User: A cysteine sits among hydrophobic side chains on a helix of my target, a polyketide cyclase, and a minibinder is modelled against that patch.

Target: MSQKLENATNLYMEGIRDGFAREAVTKYTGRRYTQHSTGVRNGIEGFVEFFEPFLERCKDRDIRIVRAVVDGQYVFVSAFQDINKGEAKWVTTDLFDTDSNDKIIEHWDVIAAYDTEPDSETDQVSGPSHPSTSEGTEDNKERVREFLCDVMVLGQSDKLYKYLEKSPVSHQASDVKSFESYIGCYDQVFKIIGQGDMVVAYSRVFEGNQEIARFDVFRLEAGLIKEIWVNQEPVPPKHEWVNGGKF

Starting binder: MELTREELRAFLAKHADHPVVRRIAMGMVKNKPPAARPVRAFRQPDGTLVLYDPDGNRFELSENLRD

Predicted starting complex, target first:
Amino acid sequence: MSQKLENATNLYMEGIRDGFAREAVTKYTGRRYTQHSTGVRNGIEGFVEFFEPFLERCKDRDIRIVRAVVDGQYVFVSAFQDINKGEAKWVTTDLFDTDSNDKIIEHWDVIAAYDTEPDSETDQVSGPSHPSTSEGTEDNKERVREFLCDVMVLGQSDKLYKYLEKSPVSHQASDVKSFESYIGCYDQVFKIIGQGDMVVAYSRVFEGNQEIARFDVFRLEAGLIKEIWVNQEPVPPKHEWVNGGKF
Amino acid sequence: MELTREELRAFLAKHADHPVVRRIAMGMVKNKPPAARPVRAFRQPDGTLVLYDPDGNRFELSENLRD
């Protein structure tokens, strides 16, 4: 496990699951901690201010790391969270930037309710948890960038199957539309990171006038997207933000 | 007059092979500093279309482009 991944994981496990919020954020963050979760102020004090009341309300906290992608200074983590013995279940997707000492300096997230069809073979957290190969990272990242540019930003729907298998395995909440419904709806892709056959994109997407923050994770084989994980949430109104915003 | 998001989406799809449109779209899929702006487009009185990319760069497109 890379040191960056270990630090990102331990921030969650020590700081949130185990309830040592100040100690963990102090230990694992660097000279800054810029926060894009709109309810949490920047820095150590912002993290503590948010999580100490959370820890008091939510005494039973089960967090399972489901998937991770490491690419240079960036770490992506997805997790399943079961709070107060099933009173709330969430899927979190988190992107971390790190400094030269592997300390976390910036954080983006999407938090969505865990929501699955009773008889579905997949849910938001199913499927491979690790890249099956370390090879092909940059080719796969470029392939996904081309896909997002041509199809998801520019709306060239006739190019969909140049990039996407006809029946890709889909891992998403039941209220998220099919991937095809978002063709041409991507406004900006902010980050593309990859590790082997897995590529992560963090994007601003619009459903009509609704601004959405979205993580896509793509698994590729031979230049085709075979498997997709989606986690998305509406961006809250700007007057509710206590930081610089979701992106 | 500024194009609506729906009009912009339709314009980008219609002209996806135009070099300026492709340059703007490539900027929409590159890693960006925080607060990158949505692409905006304005039709001028003389028929010229003005686009602003996520970085705020201004492009003028000739009146030969069709909506």
């Amino acid at each position: 496990m890379s040191q960056k991944l270990e630090n990102a994981t331990n921030l969650y496990m020590e700081g949130i699951r185990d309830g040592f919020a100040r100690e963990a954020v102090t230990k694992y963050t660097g000279r800054r901690y810029t926060q894009h979760s709109t309810g949490v102020r920047n820095g150590i004090e912002g993290f503590v201010e948010f999580f100490e009341p959370f820890l008091e309300r939510c005494k039973d906290r089960d967090i399972r790391i489901v998937r991770a992608v490491v690419d240079g200074q960036y770490v992506f983590v997805s997790a399943f969270q079961d709070i107060n013995k099933g009173e709330a279940k969430w899927v979190t997707t988190d992107l971390f930037d790190t400094d030269s000492n592997d300390k976390i300096i910036e954080h983006w997230d999407v938090i969505a309710a865990y929501d699955t069809e009773p008889d579905s073979e997949t849910d938001q957290v199913s499927g491979p948890s690790h890249p099956s190969t370390s090879e092909g990272t940059e080719d796969n990242k470029e392939r996904v960038r081309e896909f997002l540019c041509d199809v998801m930003v520019l709306g060239q729907s006739d190019k969909l199957y140049k990039y996407l298998e006809k029946s890709p395995v889909s891992h998403q909440a039941s209220d998220v539309k099919s991937f095809e419904s978002y063709i041409g709806c991507y406004d900006q892709v902010f980050k593309i990171i990859g590790q082997g056959d897995m590529v992560v994109a963090y994007s601003r997407v619009f459903e009509g006038n609704q601004e959405i923050a979205r993580f896509d994770v793509f698994r590729l084989e031979a230049g085709l997207i075979k498997e997709i994980w989606v986690n998305q949430e509406p961006v809250p109104p700007k007057h509710e933000w206590v930081n610089g915003g979701k992106f | 007059m500024e194009l609506t998001r729906e009009e912009l989406r339709a314009f980008l799809a219609k002209h996806a092979d135009h070099p300026v449109v492709r340059r703007i779209a490539m900027g929409m899929v590159k890693n960006k500093p925080p607060a990158a702006r949505p692409v905006r487009a304005f039709r001028q009185p003389d028929g010229t279309l003005v686009l602003y990319d996520p970085d705020g760069n201004r492009f003028e497109l000739s009146e030969n482009l069709r909506d």

Expert: Every structure and outcome here is computed, not measured in an assay. That cysteine is Cys149, and the site extends onto a neighbouring strand around Val189. Every residue I name above 67 is the target's; the rest are the binder's.

User: Does changing Lys32 to His leave binding intact?

Expert: Yes, and it is predicted to improve it, making this mutant the incumbent. Lys32, in a loop, hydrogen-bonds through its backbone to Phe190 and Lys191, whereas histidine only grazes them. Elsewhere, Asp17 and Arg22 gain hydrogen bonds to Gln156, while Arg5 trades its Asp187 salt bridge for a bond to Gly208. These mixed shifts don't clearly explain the gain.

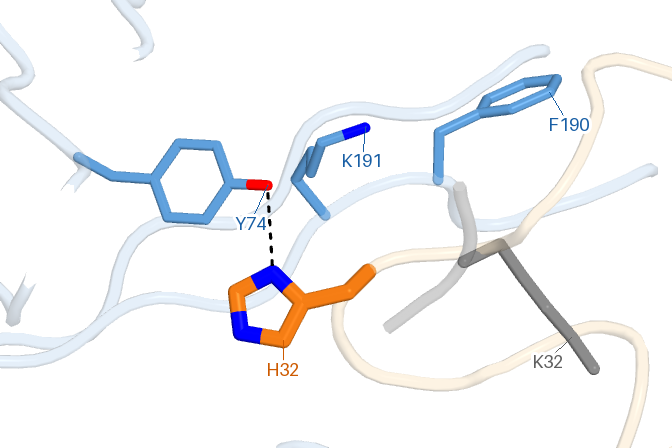
Lys32 to His near target Phe190 and Lys191, with the old side chain gray, the new one orange and target residues blue. Only one of the repeated predictions is pictured each time, with dashes for its possible hydrogen bonds; only those that persist from model to model count as bonds in the text.

User: Is binding impaired by Arg5 to Thr with Lys30 to Glu?

Expert: Yes, predicted binding is impaired, so the incumbent stays. Arg5, on the first helix, lies against Phe206 and bonds to the Gly208 backbone; threonine does neither, plausibly for lack of reach. Position 30 makes little contact either way, though its charge reversal could also contribute.

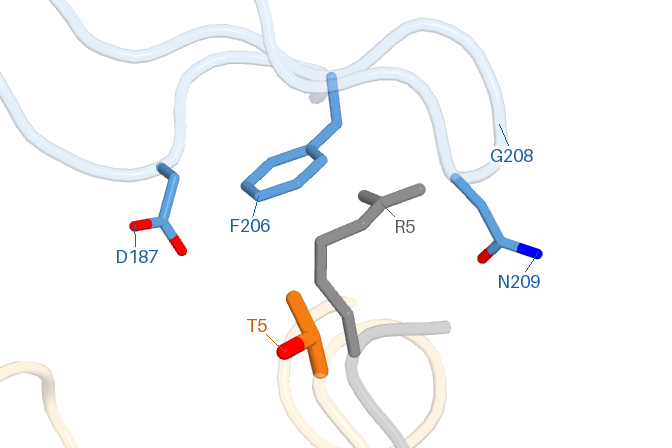
Arg5 to Thr, with target Asp187, Phe206 and Gly208.

User: My colleague thinks Met26 to Arg with Ala35 to Gly binds more poorly than the incumbent. Is that true?

Expert: No, it is predicted to bind far more strongly and becomes the incumbent. Met26, on the second helix, hardly reaches Cys149. Arginine forms a salt bridge with Glu142, packs against Cys149 and Arg145 despite the latter's like charge, and bonds to Arg145 through its backbone. Gly35 makes no lasting contact, while His32 settles against Val189 and Phe190. Arginine looks the likelier cause, but the changes come together.

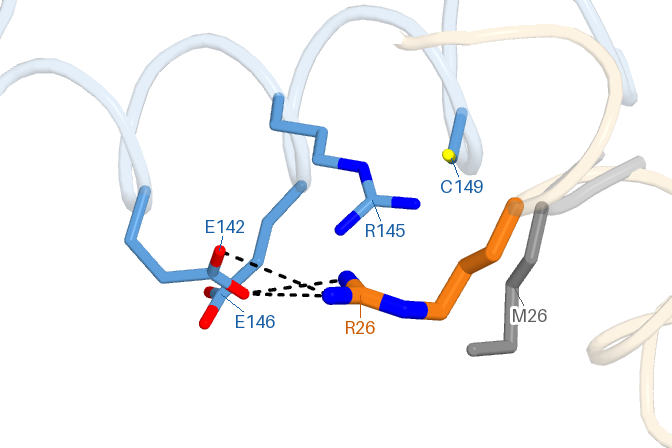
Met26 to Arg, with target Glu142, Arg145 and Cys149.

User: Does Met28 to Phe leave binding intact?

Expert: No, it greatly impairs predicted binding and is dropped. Both residues touch Val153 and pair backbones with Val189, but Arg26 loses Cys149. Perhaps a rigid ring fits less well than flexible methionine.

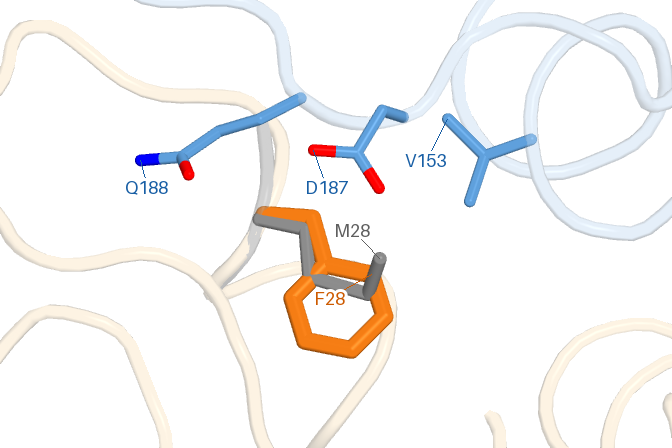
Met28 to Phe, with target Val153, Asp187 and Gln188.

User: Is binding impaired by Asn31 to Ser with Pro54 to Leu?

Expert: Yes, severely in the prediction, so neither is kept. Asn31 rests on Lys191 and hydrogen-bonds to the Ile192 backbone; the shorter serine loses both contacts. Position 54 touches Gln188 either way, so I suspect the serine, without proof.

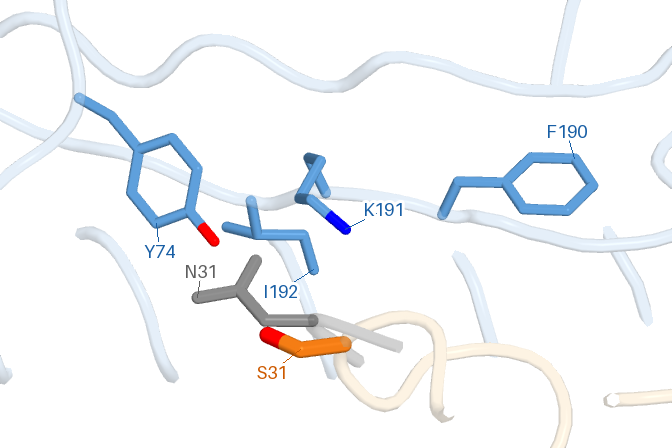
Asn31 to Ser, with target Phe190, Lys191 and Ile192.

User: My colleague expects weaker binding from Arg5 to Val, Arg26 to Lys and Ala36 to Gly together. Do you agree?

Expert: Yes, predicted binding is much weaker, and the incumbent stands. Lys26 retains the charge, yet loses the Glu142 salt bridge and the Arg145 contacts, suggesting that arginine's reach and flat tip matter. Val5 keeps Phe206 but loses Gly208, and position 36 stays peripheral. No single change can be blamed.

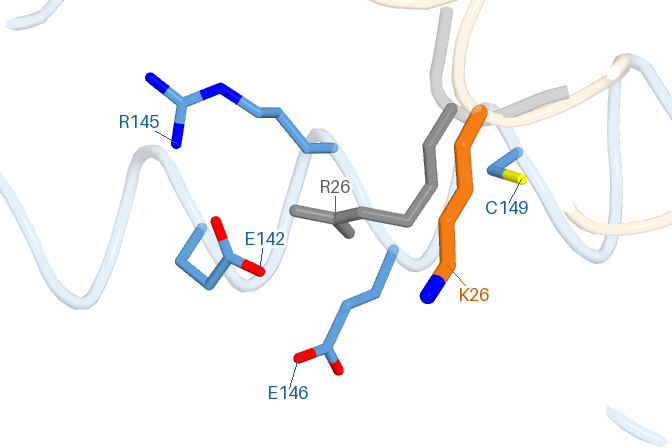
Arg26 to Lys, with target Glu142, Arg145 and Cys149.

User: Does Asn31 to Phe leave binding intact?

Expert: No, the predicted loss is large, and the mutant is set aside. The ring packs against Lys141, Arg145 and Ile192 and the backbones pair at Ile192, but asparagine's side-chain bond and Lys191 contact disappear, and Arg26 stops packing on Arg145. Serine loses that bond too, so the amide may be what suits this strand.

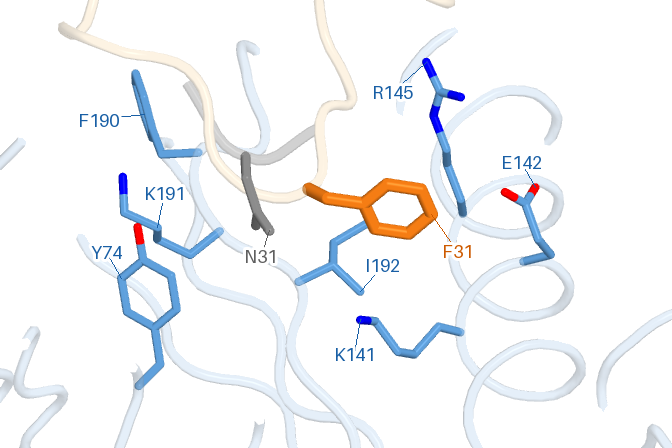
Asn31 to Phe, with target Lys141, Arg145 and Ile192.

User: Is binding impaired by Ala25 to Leu with Val29 to Glu?

Expert: Yes, it is predicted to be badly impaired, and both are discarded. In the incumbent, Ala25 touches Leu154, and Val29 nestles among Arg145, Leu148, Cys149 and Val189. The mutant cannot be placed reliably, so its contacts are unknown. Burying a charge in that largely hydrophobic pocket is probably costly, though leucine might also crowd the interface.

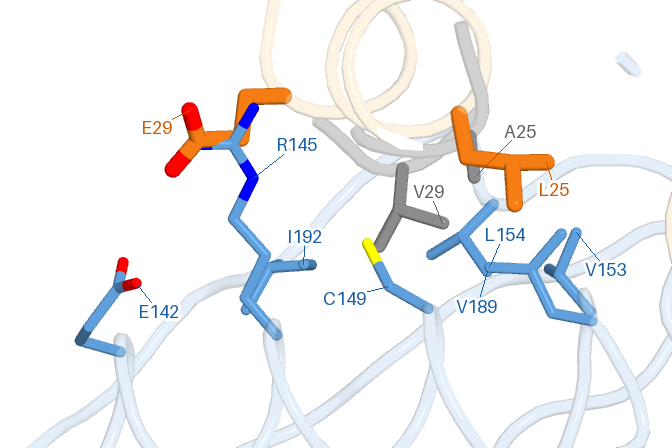
Val29 to Glu and Ala25 to Leu, laid onto the earlier pose with target Cys149, Leu154 and Val189.

User: Is my colleague right that Leu8 to Ala, Gly27 to Ala and Arg37 to Pro together weaken binding?

Expert: No, binding is computed to be stronger, and this is the new incumbent. None of these positions makes substantial target contact, before or after. Arg5 and Arg9 gain salt bridges to Asp187 while losing bonds to Gly208 and Gly184. Alanine may steady the second helix and proline the loop, but the effect seems indirect and can't be apportioned.

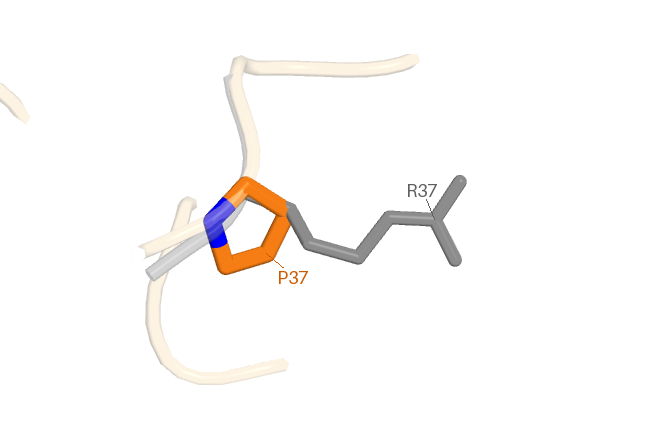
Arg37 to Pro, with no target residue close enough to draw.

User: Does Arg9 to His leave binding intact?

Expert: Yes, predicted binding is essentially untouched, so the incumbent remains. Histidine keeps the hydrogen bond to the Val153 backbone but gives up Tyr186 and the Asp187 salt bridge. That bridge seems dispensable, perhaps because Arg5 also pairs with Asp187.

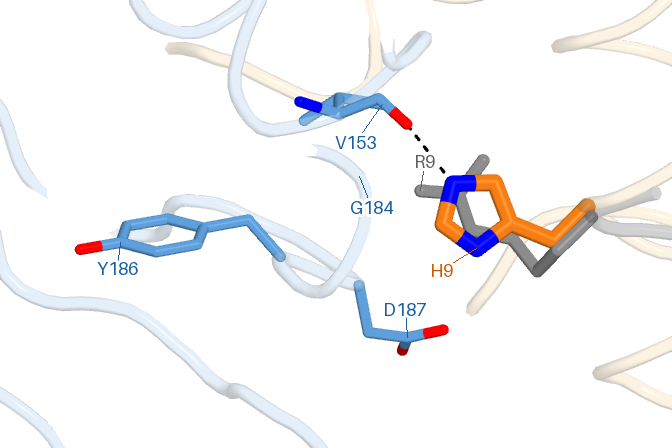
Arg9 to His, with target Val153, Tyr186 and Asp187.

User: Is binding impaired by Arg5 to Tyr, Arg26 to Met and Pro34 to Arg?

Expert: Yes, heavily by prediction, so none carries forward. Tyr5 keeps Phe206 but reduces the Asp187 salt bridge to a hydrogen bond, and position 34 stays marginal. Met26 loses Glu142 and Arg145 and only brushes Cys149, again pointing to arginine without isolating it.

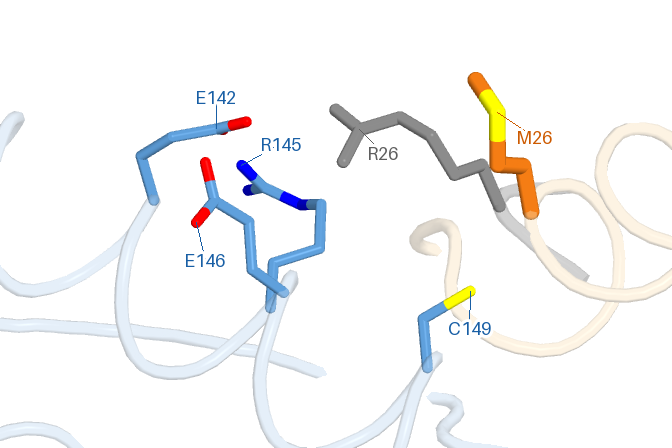
Arg26 to Met, with target Glu142, Arg145 and Cys149.

User: My colleague suspects Leu12 to Pro with Val21 to Ile binds more poorly. Does it?

Expert: Yes, far more poorly in the model, and the incumbent holds. Both positions merely skim Leu154, before and after. Proline may distort the first helix, since it cannot donate a backbone hydrogen bond; in keeping with that, Arg5 loses Phe206 and Arg9 its salt bridge. Isoleucine's share is unknown.

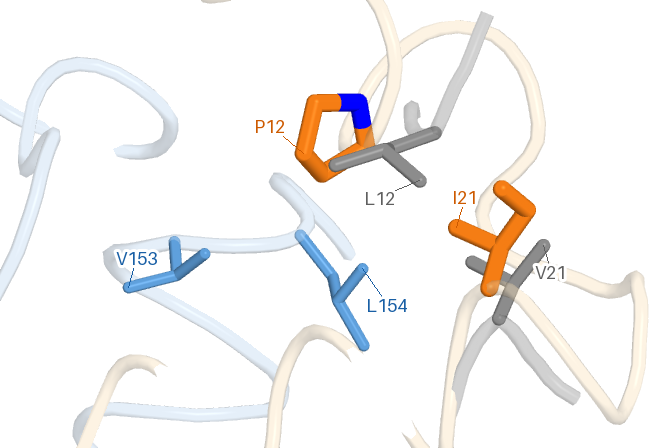
Leu12 to Pro and Val21 to Ile, with target Val153 and Leu154.

User: Does Ala25 to Val leave binding intact?

Expert: Yes, predicted binding is about level, and alanine stays. Valine adds Cys149 and Val153 to the Leu154 contact, but Arg26 loses Cys149, Met28 loses Val153 and Arg22 loses Gln156. The extra bulk seems only to redistribute contacts.

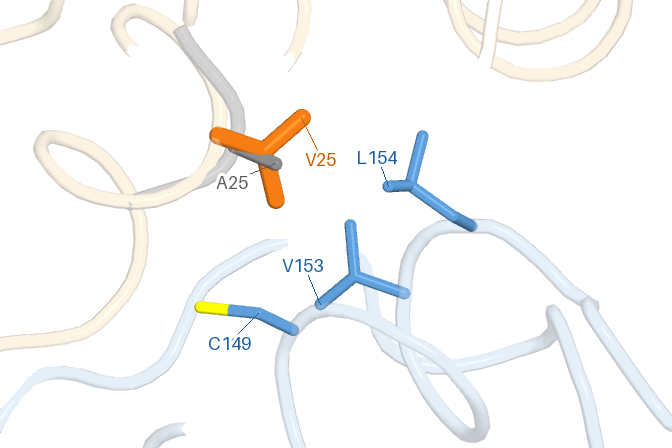
Ala25 to Val, with target Cys149, Val153 and Leu154.

User: Is binding impaired by Met28 to Tyr?

Expert: Yes, the model has it sharply impaired, so methionine stays. Tyrosine preserves the backbone pairing with Val189 but leaves Val153 for Gln188, and Val29 loses Leu148. As with phenylalanine, a ring appears to unsettle its neighbours.

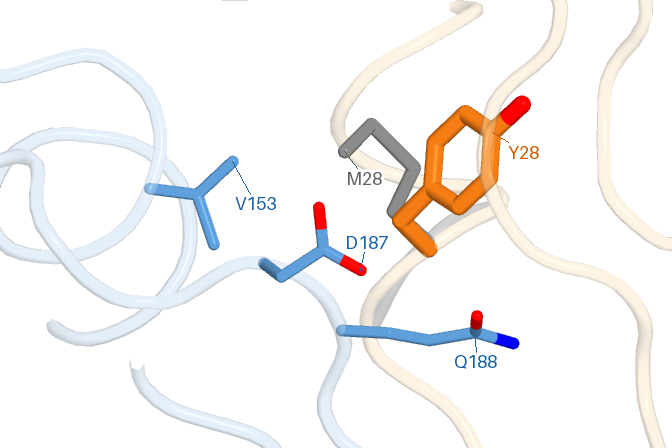
Met28 to Tyr, with target Val153, Asp187 and Gln188.

User: Would my colleague be right to expect poorer binding from Arg9 to Val, Arg26 to Leu and His32 to Phe?

Expert: Yes, predicted binding is far poorer, leaving the incumbent in place. Val9 loses all of arginine's polar contacts. Leu26 touches Cys149 but cannot form the Glu142 salt bridge. Phe32 packs along the strand but lacks histidine's side-chain bond to the Val189 backbone. Any of these losses could matter.

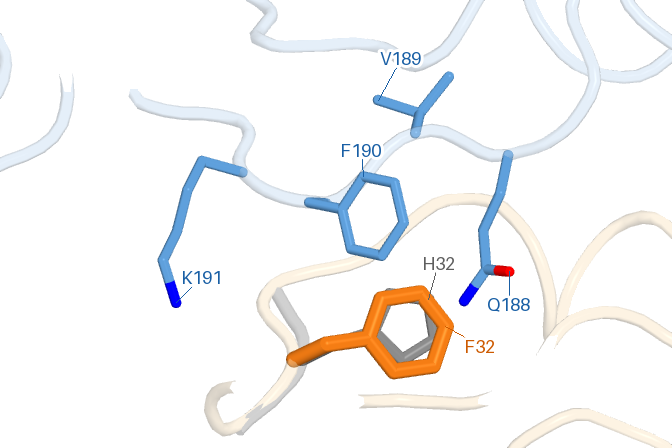
His32 to Phe, with target Gln188, Val189, Phe190 and Lys191.

User: Does Ala13 to Met with Asp17 to Asn leave binding intact?

Expert: Yes, predicted binding hardly moves, and neither is adopted. Methionine packs against Leu154 and Gly184, where alanine made little contact, and Asn17 keeps the hydrogen bond to Gln156. This edge seems tolerant, though opposing effects could cancel.

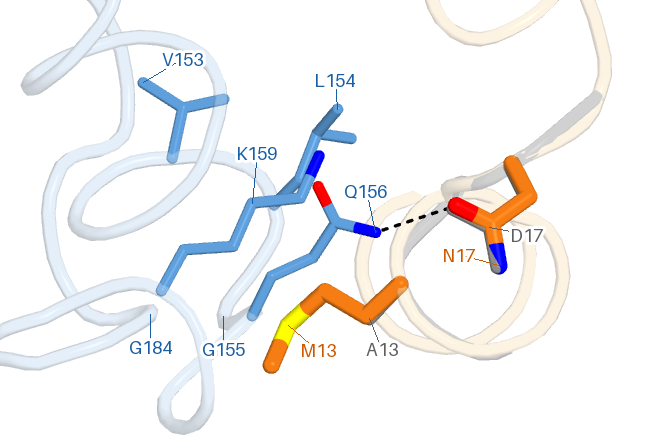
Ala13 to Met and Asp17 to Asn, with target Leu154, Gln156 and Gly184.

User: Which design comes out best, and what does this target want?

Expert: The best carries Leu8 to Ala, Met26 to Arg, Gly27 to Ala, Lys32 to His, Ala35 to Gly and Arg37 to Pro. It is predicted to bind far better than the start, with a confidently modelled interface.

Final binder: MELTREEARAFLAKHADHPVVRRIARAMVKNHPPGAPPVRAFRQPDGTLVLYDPDGNRFELSENLRD

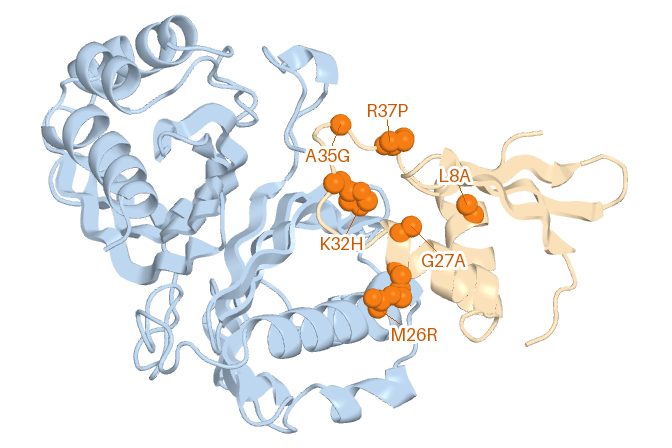
The final complex, with the target pale blue, the binder pale orange and the changed side chains as orange spheres.

The predictions favor a core of arginine at binder position 26 reaching target Glu142, flexible methionine at 28 against Val153, and a small hydrophobic residue at 29 beside Cys149. The following loop hydrogen-bonds along target Val189 to Ile192, with asparagine favored at 31 and histidine at 32. Around that core, Arg5 pairs with target Asp187 and Arg22 with Asp150, while position 9 accepts histidine and 25 accepts valine.

They disfavor aromatic rings at 28 and 31. On the less certain evidence of combined changes, they also argue against replacing Arg5 or Arg26, putting a charge at 29, or placing proline within the first helix.